# Designing a minibinder against an Enterococcus DUF3958 family protein

Target, a DUF3958 family protein from Enterococcus (possibly one domain of it): MSNENKTINQWDELSLEERKIENAMDEATEMKRKIARIEDEYEELFAHTTHLAERLDKFSKNESDRYLFEDIQWQIRQKQKDVFHYLEDEKDTLQKELKELEDRDNEIFYEKKKMLVEEEYDGN

Starting minibinder: MAKEEIKKILRAIPEAFEDFLDRAHKILKELLDVLRKSAKKKGDEEEVEKKKDGLKKALKDFEDAIEKLLDAAEKLAKEEEEEEKKK

Predicted structure:
Amino acid sequence: MSNENKTINQWDELSLEERKIENAMDEATEMKRKIARIEDEYEELFAHTTHLAERLDKFSKNESDRYLFEDIQWQIRQKQKDVFHYLEDEKDTLQKELKELEDRDNEIFYEKKKMLVEEEYDGN
Amino acid sequence: MAKEEIKKILRAIPEAFEDFLDRAHKILKELLDVLRKSAKKKGDEEEVEKKKDGLKKALKDFEDAIEKLLDAAEKLAKEEEEEEKKK
């Protein structure tokens, strides 16, 4: 009786952790998808602003203005790279998290299987 | 005429910039939610706050570069108007 209650409590604890892991995996997958959409939107915006800056460069009257527009375009490209660095880094972090969650989910599966085998022996 | 083409570009830049700001603010909000949920799972809120600050700075730096582009476009339009008056 006491051993059966302890085993049932362990099973319930593992099942609760398993559900939390499955929810965390779903959330990490959804977050990766959101980041990918964000990257696509930023690429479109950067391309649009770069295109407008290139059109304005055609109206430059002197080398000083031309240099200014080229410097601005270069700064815009660098700031795009900075933003993408953070987005890619977070996607990598989420992928590592997904791997860890999958590993733990597998561990719980085997722990539950082991508890079922042990209960069969005791039930005999 | 060059003046008319520059005016079209000057209108297009603020319109694109306002649309960009609206979309950037929505995107930042979504990304901050992603980072906040990740921190709760790992208990690493201080590192996530650093990432949030870095991303906010990168977006502000991009906004500042856009403002420089707008300032340069206005300078070009003013120079074009002064040349037209001299003709």
């Amino acid at each position: 009786m006491s051993n059966e209650n302890k085993t049932i409590n362990q099973w319930d604890e593992l099942s609760l952790e398993e559900r939390k892991i499955e929810n965390a995996m779903d959330e990490a997958t959804e977050m990766k998808r959101k980041i990918a959409r964000i990257e696509d939107e930023y690429e479109e915006l950067f391309a649009h602003t770069t295109h407008l800056a290139e059109r304005l460069d055609k109206f430059s009257k002197n080398e000083s203005d031309r240099y200014l527009f080229e410097d601005i375009q270069w700064q815009i490209r660098q700031k795009q790279k900075d933003v993408f660095h953070y987005l890619e880094d977070e996607k990598d972090t989420l992928q590592k998290e997904l791997k860890e969650l999958e590993d733990r989910d597998n561990e719980i599966f085997y722990e539950k299987k082991k508890m079922l085998v042990e209960e069969e022996y005791d039930g005999n | 005429m060059a003046k008319e083409e520059i005016k079209k570009i000057l209108r297009a830049i603020p319109e694109a910039f306002e649309d960009f700001l609206d979309r950037a603010h929505k995107i930042l909000k979504e990304l901050l939610d992603v980072l906040r949920k990740s921190a709760k799972k790992k208990g690493d809120e201080e590192e996530v706050e650093k990432k949030k600050d870095g991303l906010k700075k990168a977006l502000k730096d991009f906004e500042d570069a856009i403002e420089k582009l707008l300032d340069a476009a206005e300078k070009l339009a003013k120079e074009e108007e002064e040349e037209e008056k001299k003709k």

All structures and effects described here came from a predictive model, and real binding may differ.

## Near target Arg55 and Lys34

The first design changed Ala12 to Glu in binder helix 1, where the alanine only grazed target Leu52. The calculation favored the mutation, and this design became the parent, the basis for further changes. Glu12 packed against Leu52 and formed a salt bridge with target Arg55, so both length and charge probably helped.

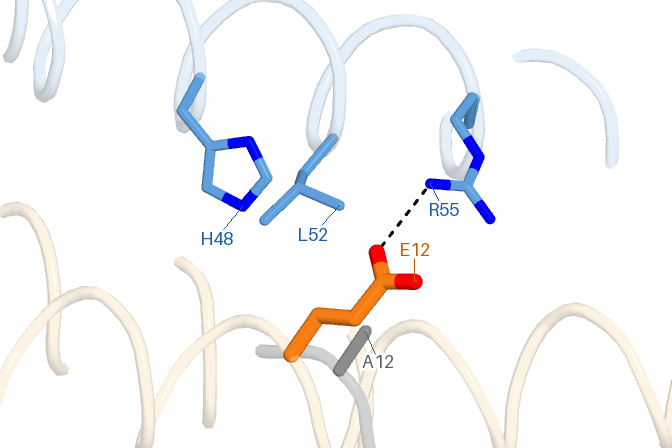
Ala12 to Glu beside target Leu52 and Arg55, with the old side chain gray, the new one orange and target residues blue. Dashes in these pictures mark polar contacts in a single prediction; the text goes by what most predictions agree on, which may be fewer bonds.

Glu30 to Asp in helix 1 was paired with Asp61 to Leu in helix 2. Glu30 had a salt bridge with target Lys34, and Asp61 lay against target Lys79. The pair was predicted to be deleterious and was dropped. Both positions still touched their lysines, but the shorter Asp30 lost the bridge and Leu61 offered no countercharge. Either could have been responsible.

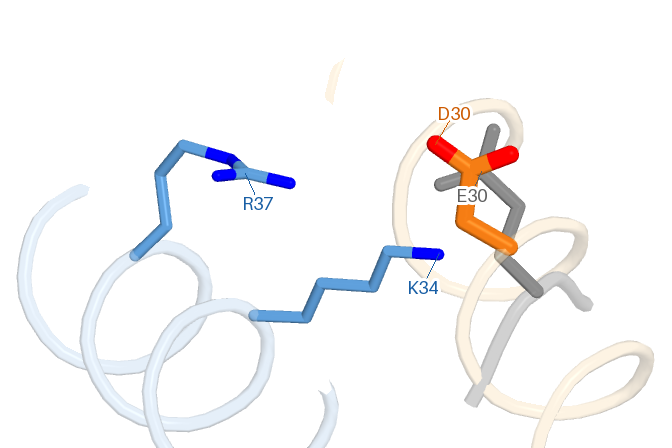
Glu30 to Asp, with target Lys34 and Arg37.

## Along the edges of the interface

Next came Glu79 to Lys, late in helix 2, where the glutamate sat near the like-charged target Asp65. The change was predicted to be neutral, and the parent stayed. Lys79 did form a salt bridge with Asp65, but such pairs may be worth little where water competes for them.

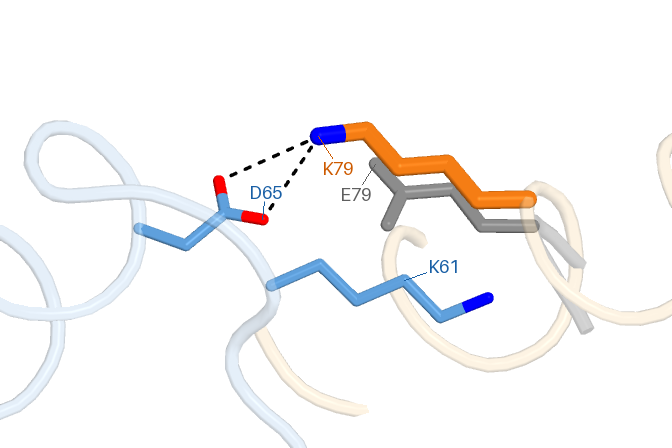
Glu79 to Lys, with target Lys61 and Asp65.

Binder Lys68, which packed against target Ile72 and hydrogen-bonded to target Gln75 from helix 2, was changed to Gln. The calculation had no preference, so lysine remained. Gln68 kept the packing without the hydrogen bond, suggesting that the bond mattered little.

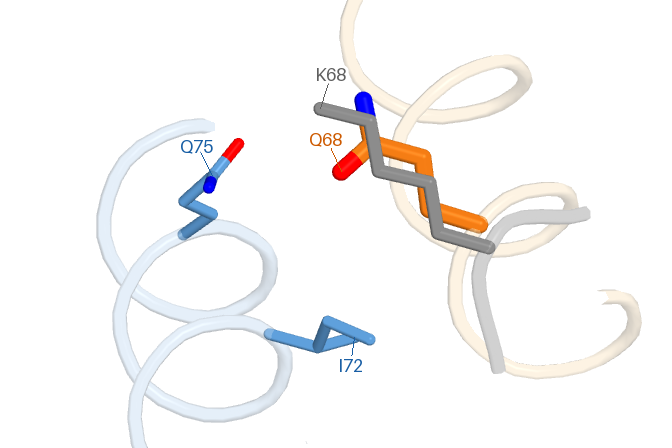
Lys68 to Gln, with target Ile72 and Gln75.

At the end of helix 1, Lys42 to Ser replaced a residue with no persistent target contact. This was predicted to be neutral and was not kept. Serine made no lasting contact either, which likely explained the indifference.

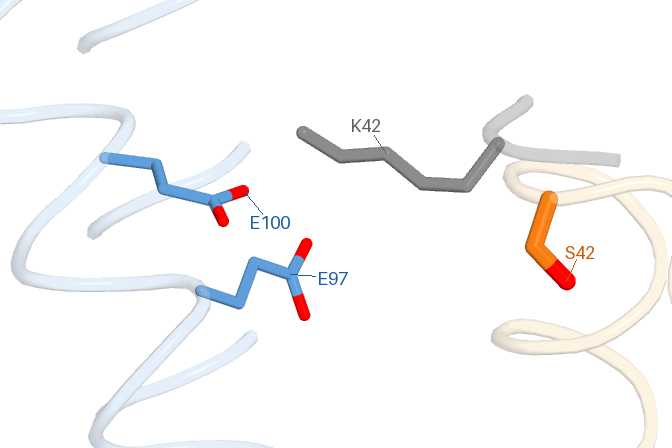
Lys42 to Ser, with target Glu97 and Glu100.

Leu35 to Tyr altered a helix 1 residue that rested on target Glu90. Neither version was favored over the other, and leucine stayed. Tyr35 preserved the contact and added a hydrogen bond to Glu90, which perhaps only repaid the cost of taking water from both groups.

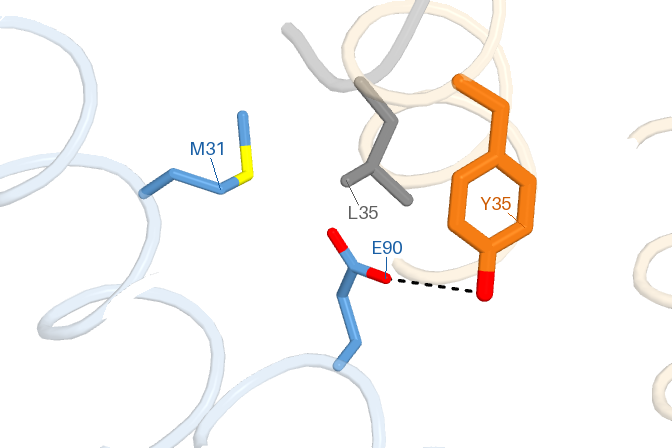
Leu35 to Tyr, with target Met31 and Glu90.

## Across the packing face

Binder Ser38, hydrogen-bonded to target Glu97 late in helix 1, was mutated to Leu. The mutation was predicted to be beneficial and entered the parent. Leu38 packed against Glu97, and binder Phe17 gained contacts with target Leu45 and Thr49, although helix 2 lost some. Leucine's larger nonpolar surface and stronger helix preference may have outweighed the hydrogen bond.

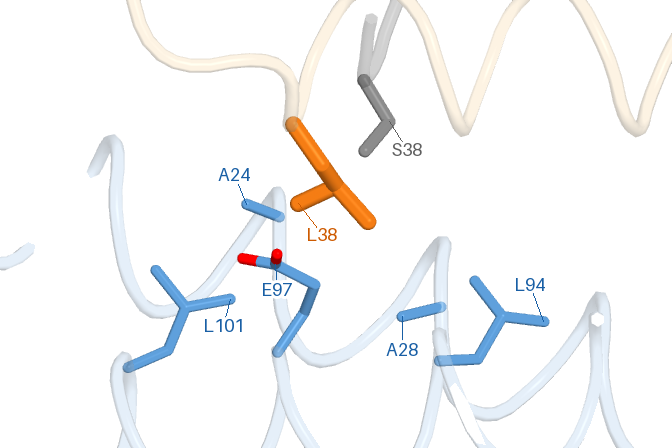
Ser38 to Leu, with target Ala24, Ala28, Leu94, Glu97 and Leu101.

Ile9 to Thr and Glu12 to Lys were made together in helix 1. Ile9 packed against target Leu52, Arg55 and Leu56, and Glu12 against Leu52. The calculation strongly disfavored this design, which was discarded. Thr9 kept Leu52 and hydrogen-bonded to Arg55 but lost Leu56, while Lys12 had no stable contact. Reduced hydrophobic packing and a positive charge near Arg55 were both plausible causes.

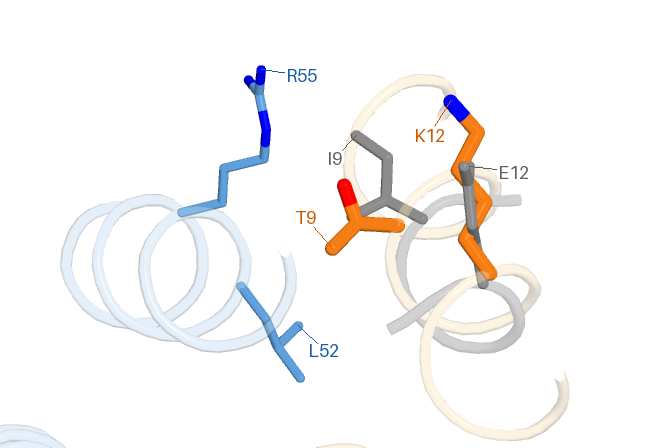
Ile9 to Thr and Glu12 to Lys by target Leu52 and Arg55, with the old binder overlaid on the new pose.

Another design combined Leu31 to Gly in helix 1 with Ala72 to Leu in helix 2. Leu31 contacted target Met31 and Glu90, and Ala72 contacted target Phe69. The combination was disfavored and set aside. Gly31 merely brushed Met31, whereas Leu72 touched both Phe69 and target Ile72. Glycine removes packing and tends to destabilize helices, but neither mutation was tested alone.

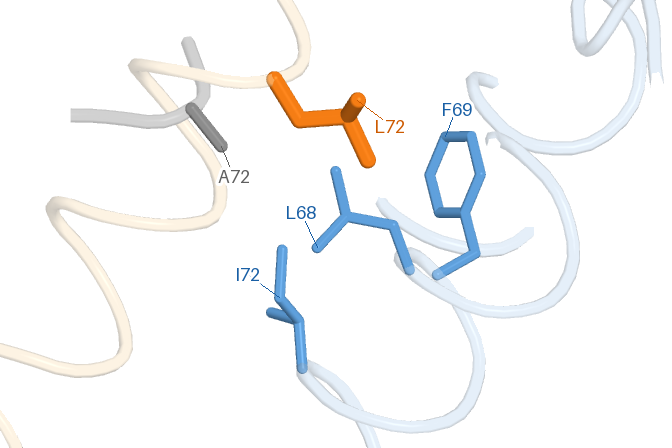
Ala72 to Leu, with target Leu68, Phe69 and Ile72.

Phe62 to Leu changed a helix 2 residue nestled among target Tyr42, Ile76, Lys79, Gln80 and Val83. A deleterious effect was predicted, so phenylalanine was retained. Leu62 no longer reached Gln80 or Val83, and presumably filled the site less completely than the ring.

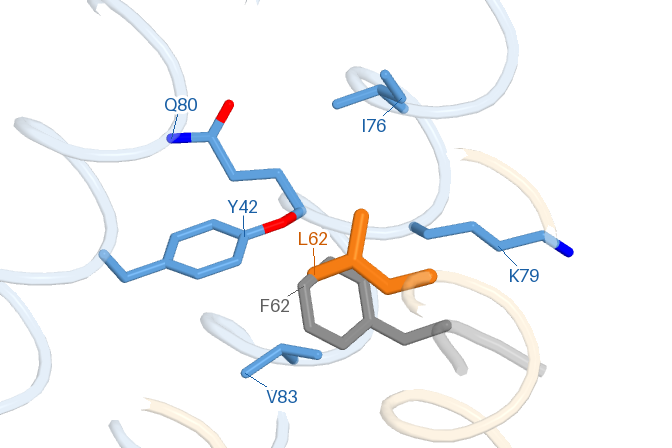
Phe62 to Leu, with target Tyr42, Ile76, Lys79, Gln80 and Val83.

In helix 1, Phe17 lay against target Leu45 and Thr49 before being changed to Ile. The calculation disfavored the swap, leaving the parent unchanged. Ile17 held only Leu45, suggesting that reach mattered here as well as hydrophobicity.

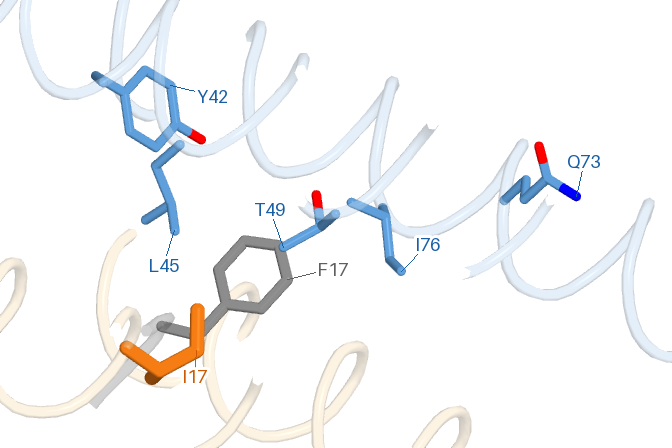
Phe17 to Ile, with target Tyr42, Leu45, Thr49, Gln73 and Ile76.

## The two ends of helix 1

Lys41 to Arg altered a position near the end of helix 1 that had no regular target contact. It was favored by the calculation and carried forward. Arg41 only skimmed target Ile21 and Leu101, with small contact changes elsewhere, so the contacts did not clearly explain the gain.

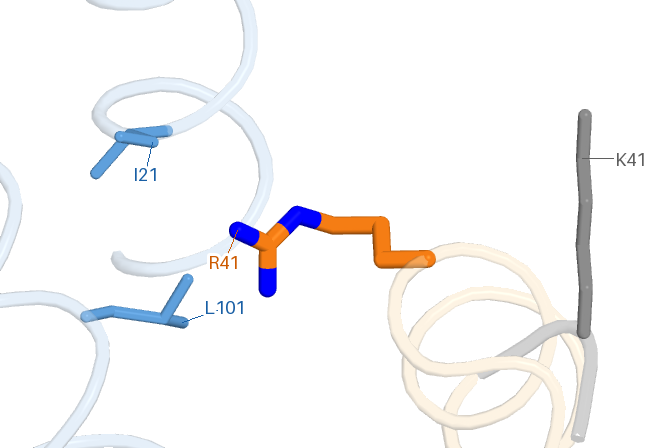
Lys41 to Arg by target Ile21 and Leu101, with the old binder overlaid on the new pose.

Ile9 to Glu revisited the binder residue packed against target Leu52, Arg55 and Leu56. This was predicted to be highly deleterious and was rejected. The binder adopted a different pose, in which Glu9 formed a salt bridge with Arg55 and touched target Phe59 but neither leucine. As with threonine, a polar side chain seemed poorly suited to this hydrophobic patch.

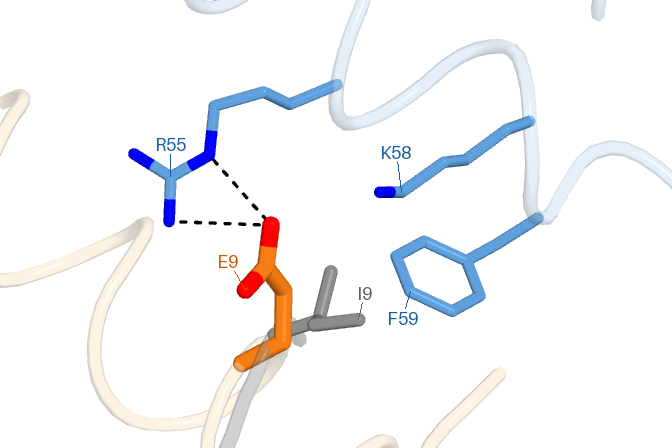
Ile9 to Glu by target Arg55, Lys58 and Phe59, with the old binder overlaid on the new pose.

## Near target Ile38 and Phe69

Midway along helix 1, Arg23 to His replaced the salt-bridge partner of target Glu41. The predicted effect was neutral, and arginine stayed. His23 hydrogen-bonded to Glu41 and packed against target Ile38, possibly making up for the lost bridge.

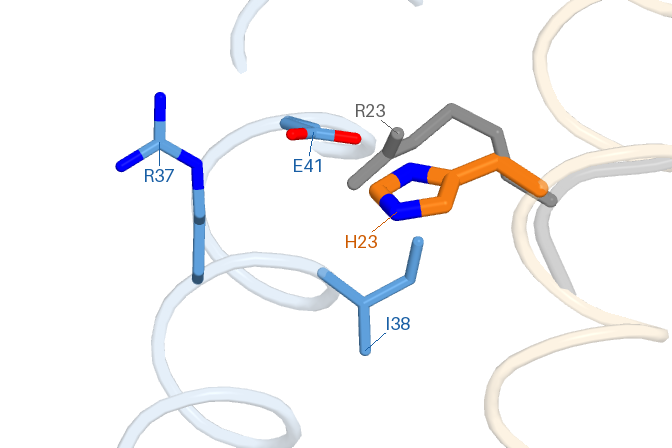
Arg23 to His, with target Arg37, Ile38 and Glu41.

His25 to Lys in helix 1 accompanied Leu76 to Trp in helix 2. His25 had no sustained target contact, while Leu76 touched target Asp65 and Phe69. Together they were predicted to be beneficial, and both joined the parent. Lys25 made no lasting contact, but Trp76 kept the leucine's partners and added target Leu56, Ser60 and Arg66. The broad indole ring offered a plausible explanation, though a contribution from Lys25 could not be excluded.

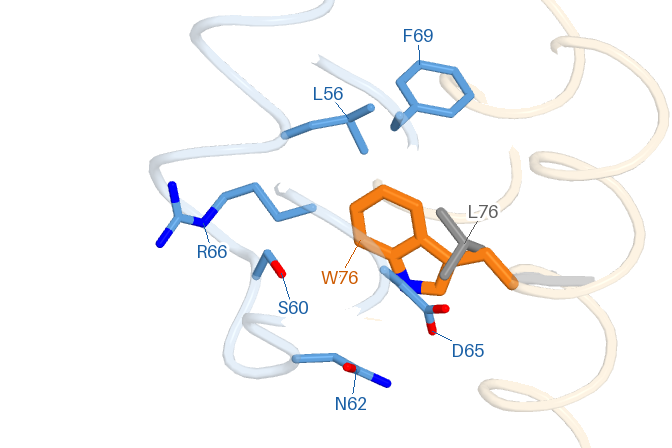
Leu76 to Trp, with target Leu56, Ser60, Asn62, Asp65, Arg66 and Phe69.

Binder Ile27, resting against target Lys34 in the middle of helix 1, was changed to Thr. The calculation heavily disfavored it, and isoleucine was kept. Thr27 still touched Lys34 and also reached target Ile38, so the contacts did not account for so large a penalty. Added polarity may have disturbed the binder's own packing.

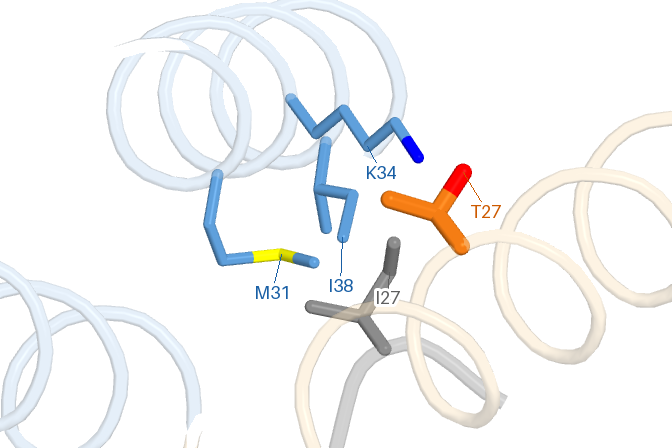
Ile27 to Thr, with target Met31, Lys34 and Ile38.

## The resulting complex

The best design carried Ala12 to Glu, His25 to Lys, Ser38 to Leu, Lys41 to Arg and Leu76 to Trp. The calculation strongly favored it over the starting design and modelled its interface with confidence.

Final sequence: MAKEEIKKILREIPEAFEDFLDRAKKILKELLDVLRKLAKRKGDEEEVEKKKDGLKKALKDFEDAIEKLLDAAEKWAKEEEEEEKKK

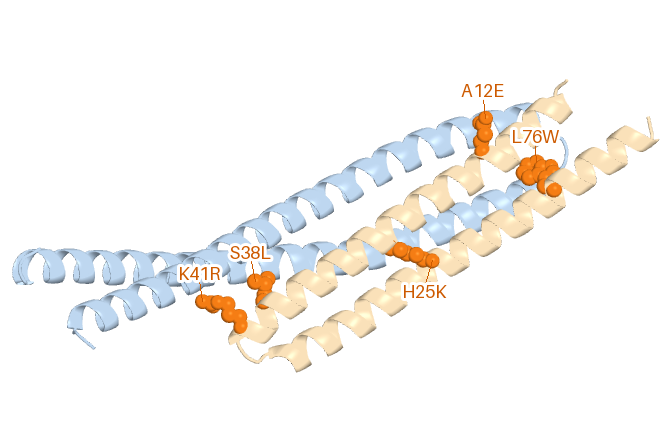
The final complex, with the target pale blue, the binder pale orange and side chains that differ from the start as orange spheres.

## What the predictions favored for this target

The predictions favored two helices presenting large hydrophobic side chains along the helical target. Binder Ile9 covered target Leu52 and Leu56, and Ile27 was strongly preferred to threonine beside target Lys34. Phenylalanine suited binder position 17, against target Leu45 and Thr49, and position 62, between target Tyr42, Ile76 and Gln80. Binder Trp76, introduced with Lys25, spread across the patch around target Leu56 and Phe69.

At the margins, the calculation preferred binder Leu38 near target Glu97, Arg41 near target Leu101, and Glu12 near target Leu52 and Arg55, although the Glu12 salt bridge did not persist in the final model. The substitutions tried at binder positions 23, 35, 42, 68 and 79 made little predicted difference, even when they added a hydrogen bond or salt bridge.

The clearest changes to avoid were polar residues at binder positions 9 and 27 and smaller side chains at 17 and 62. Binder Gly31 with Leu72, and Asp30 with Leu61, were also disfavored, but were judged only as pairs.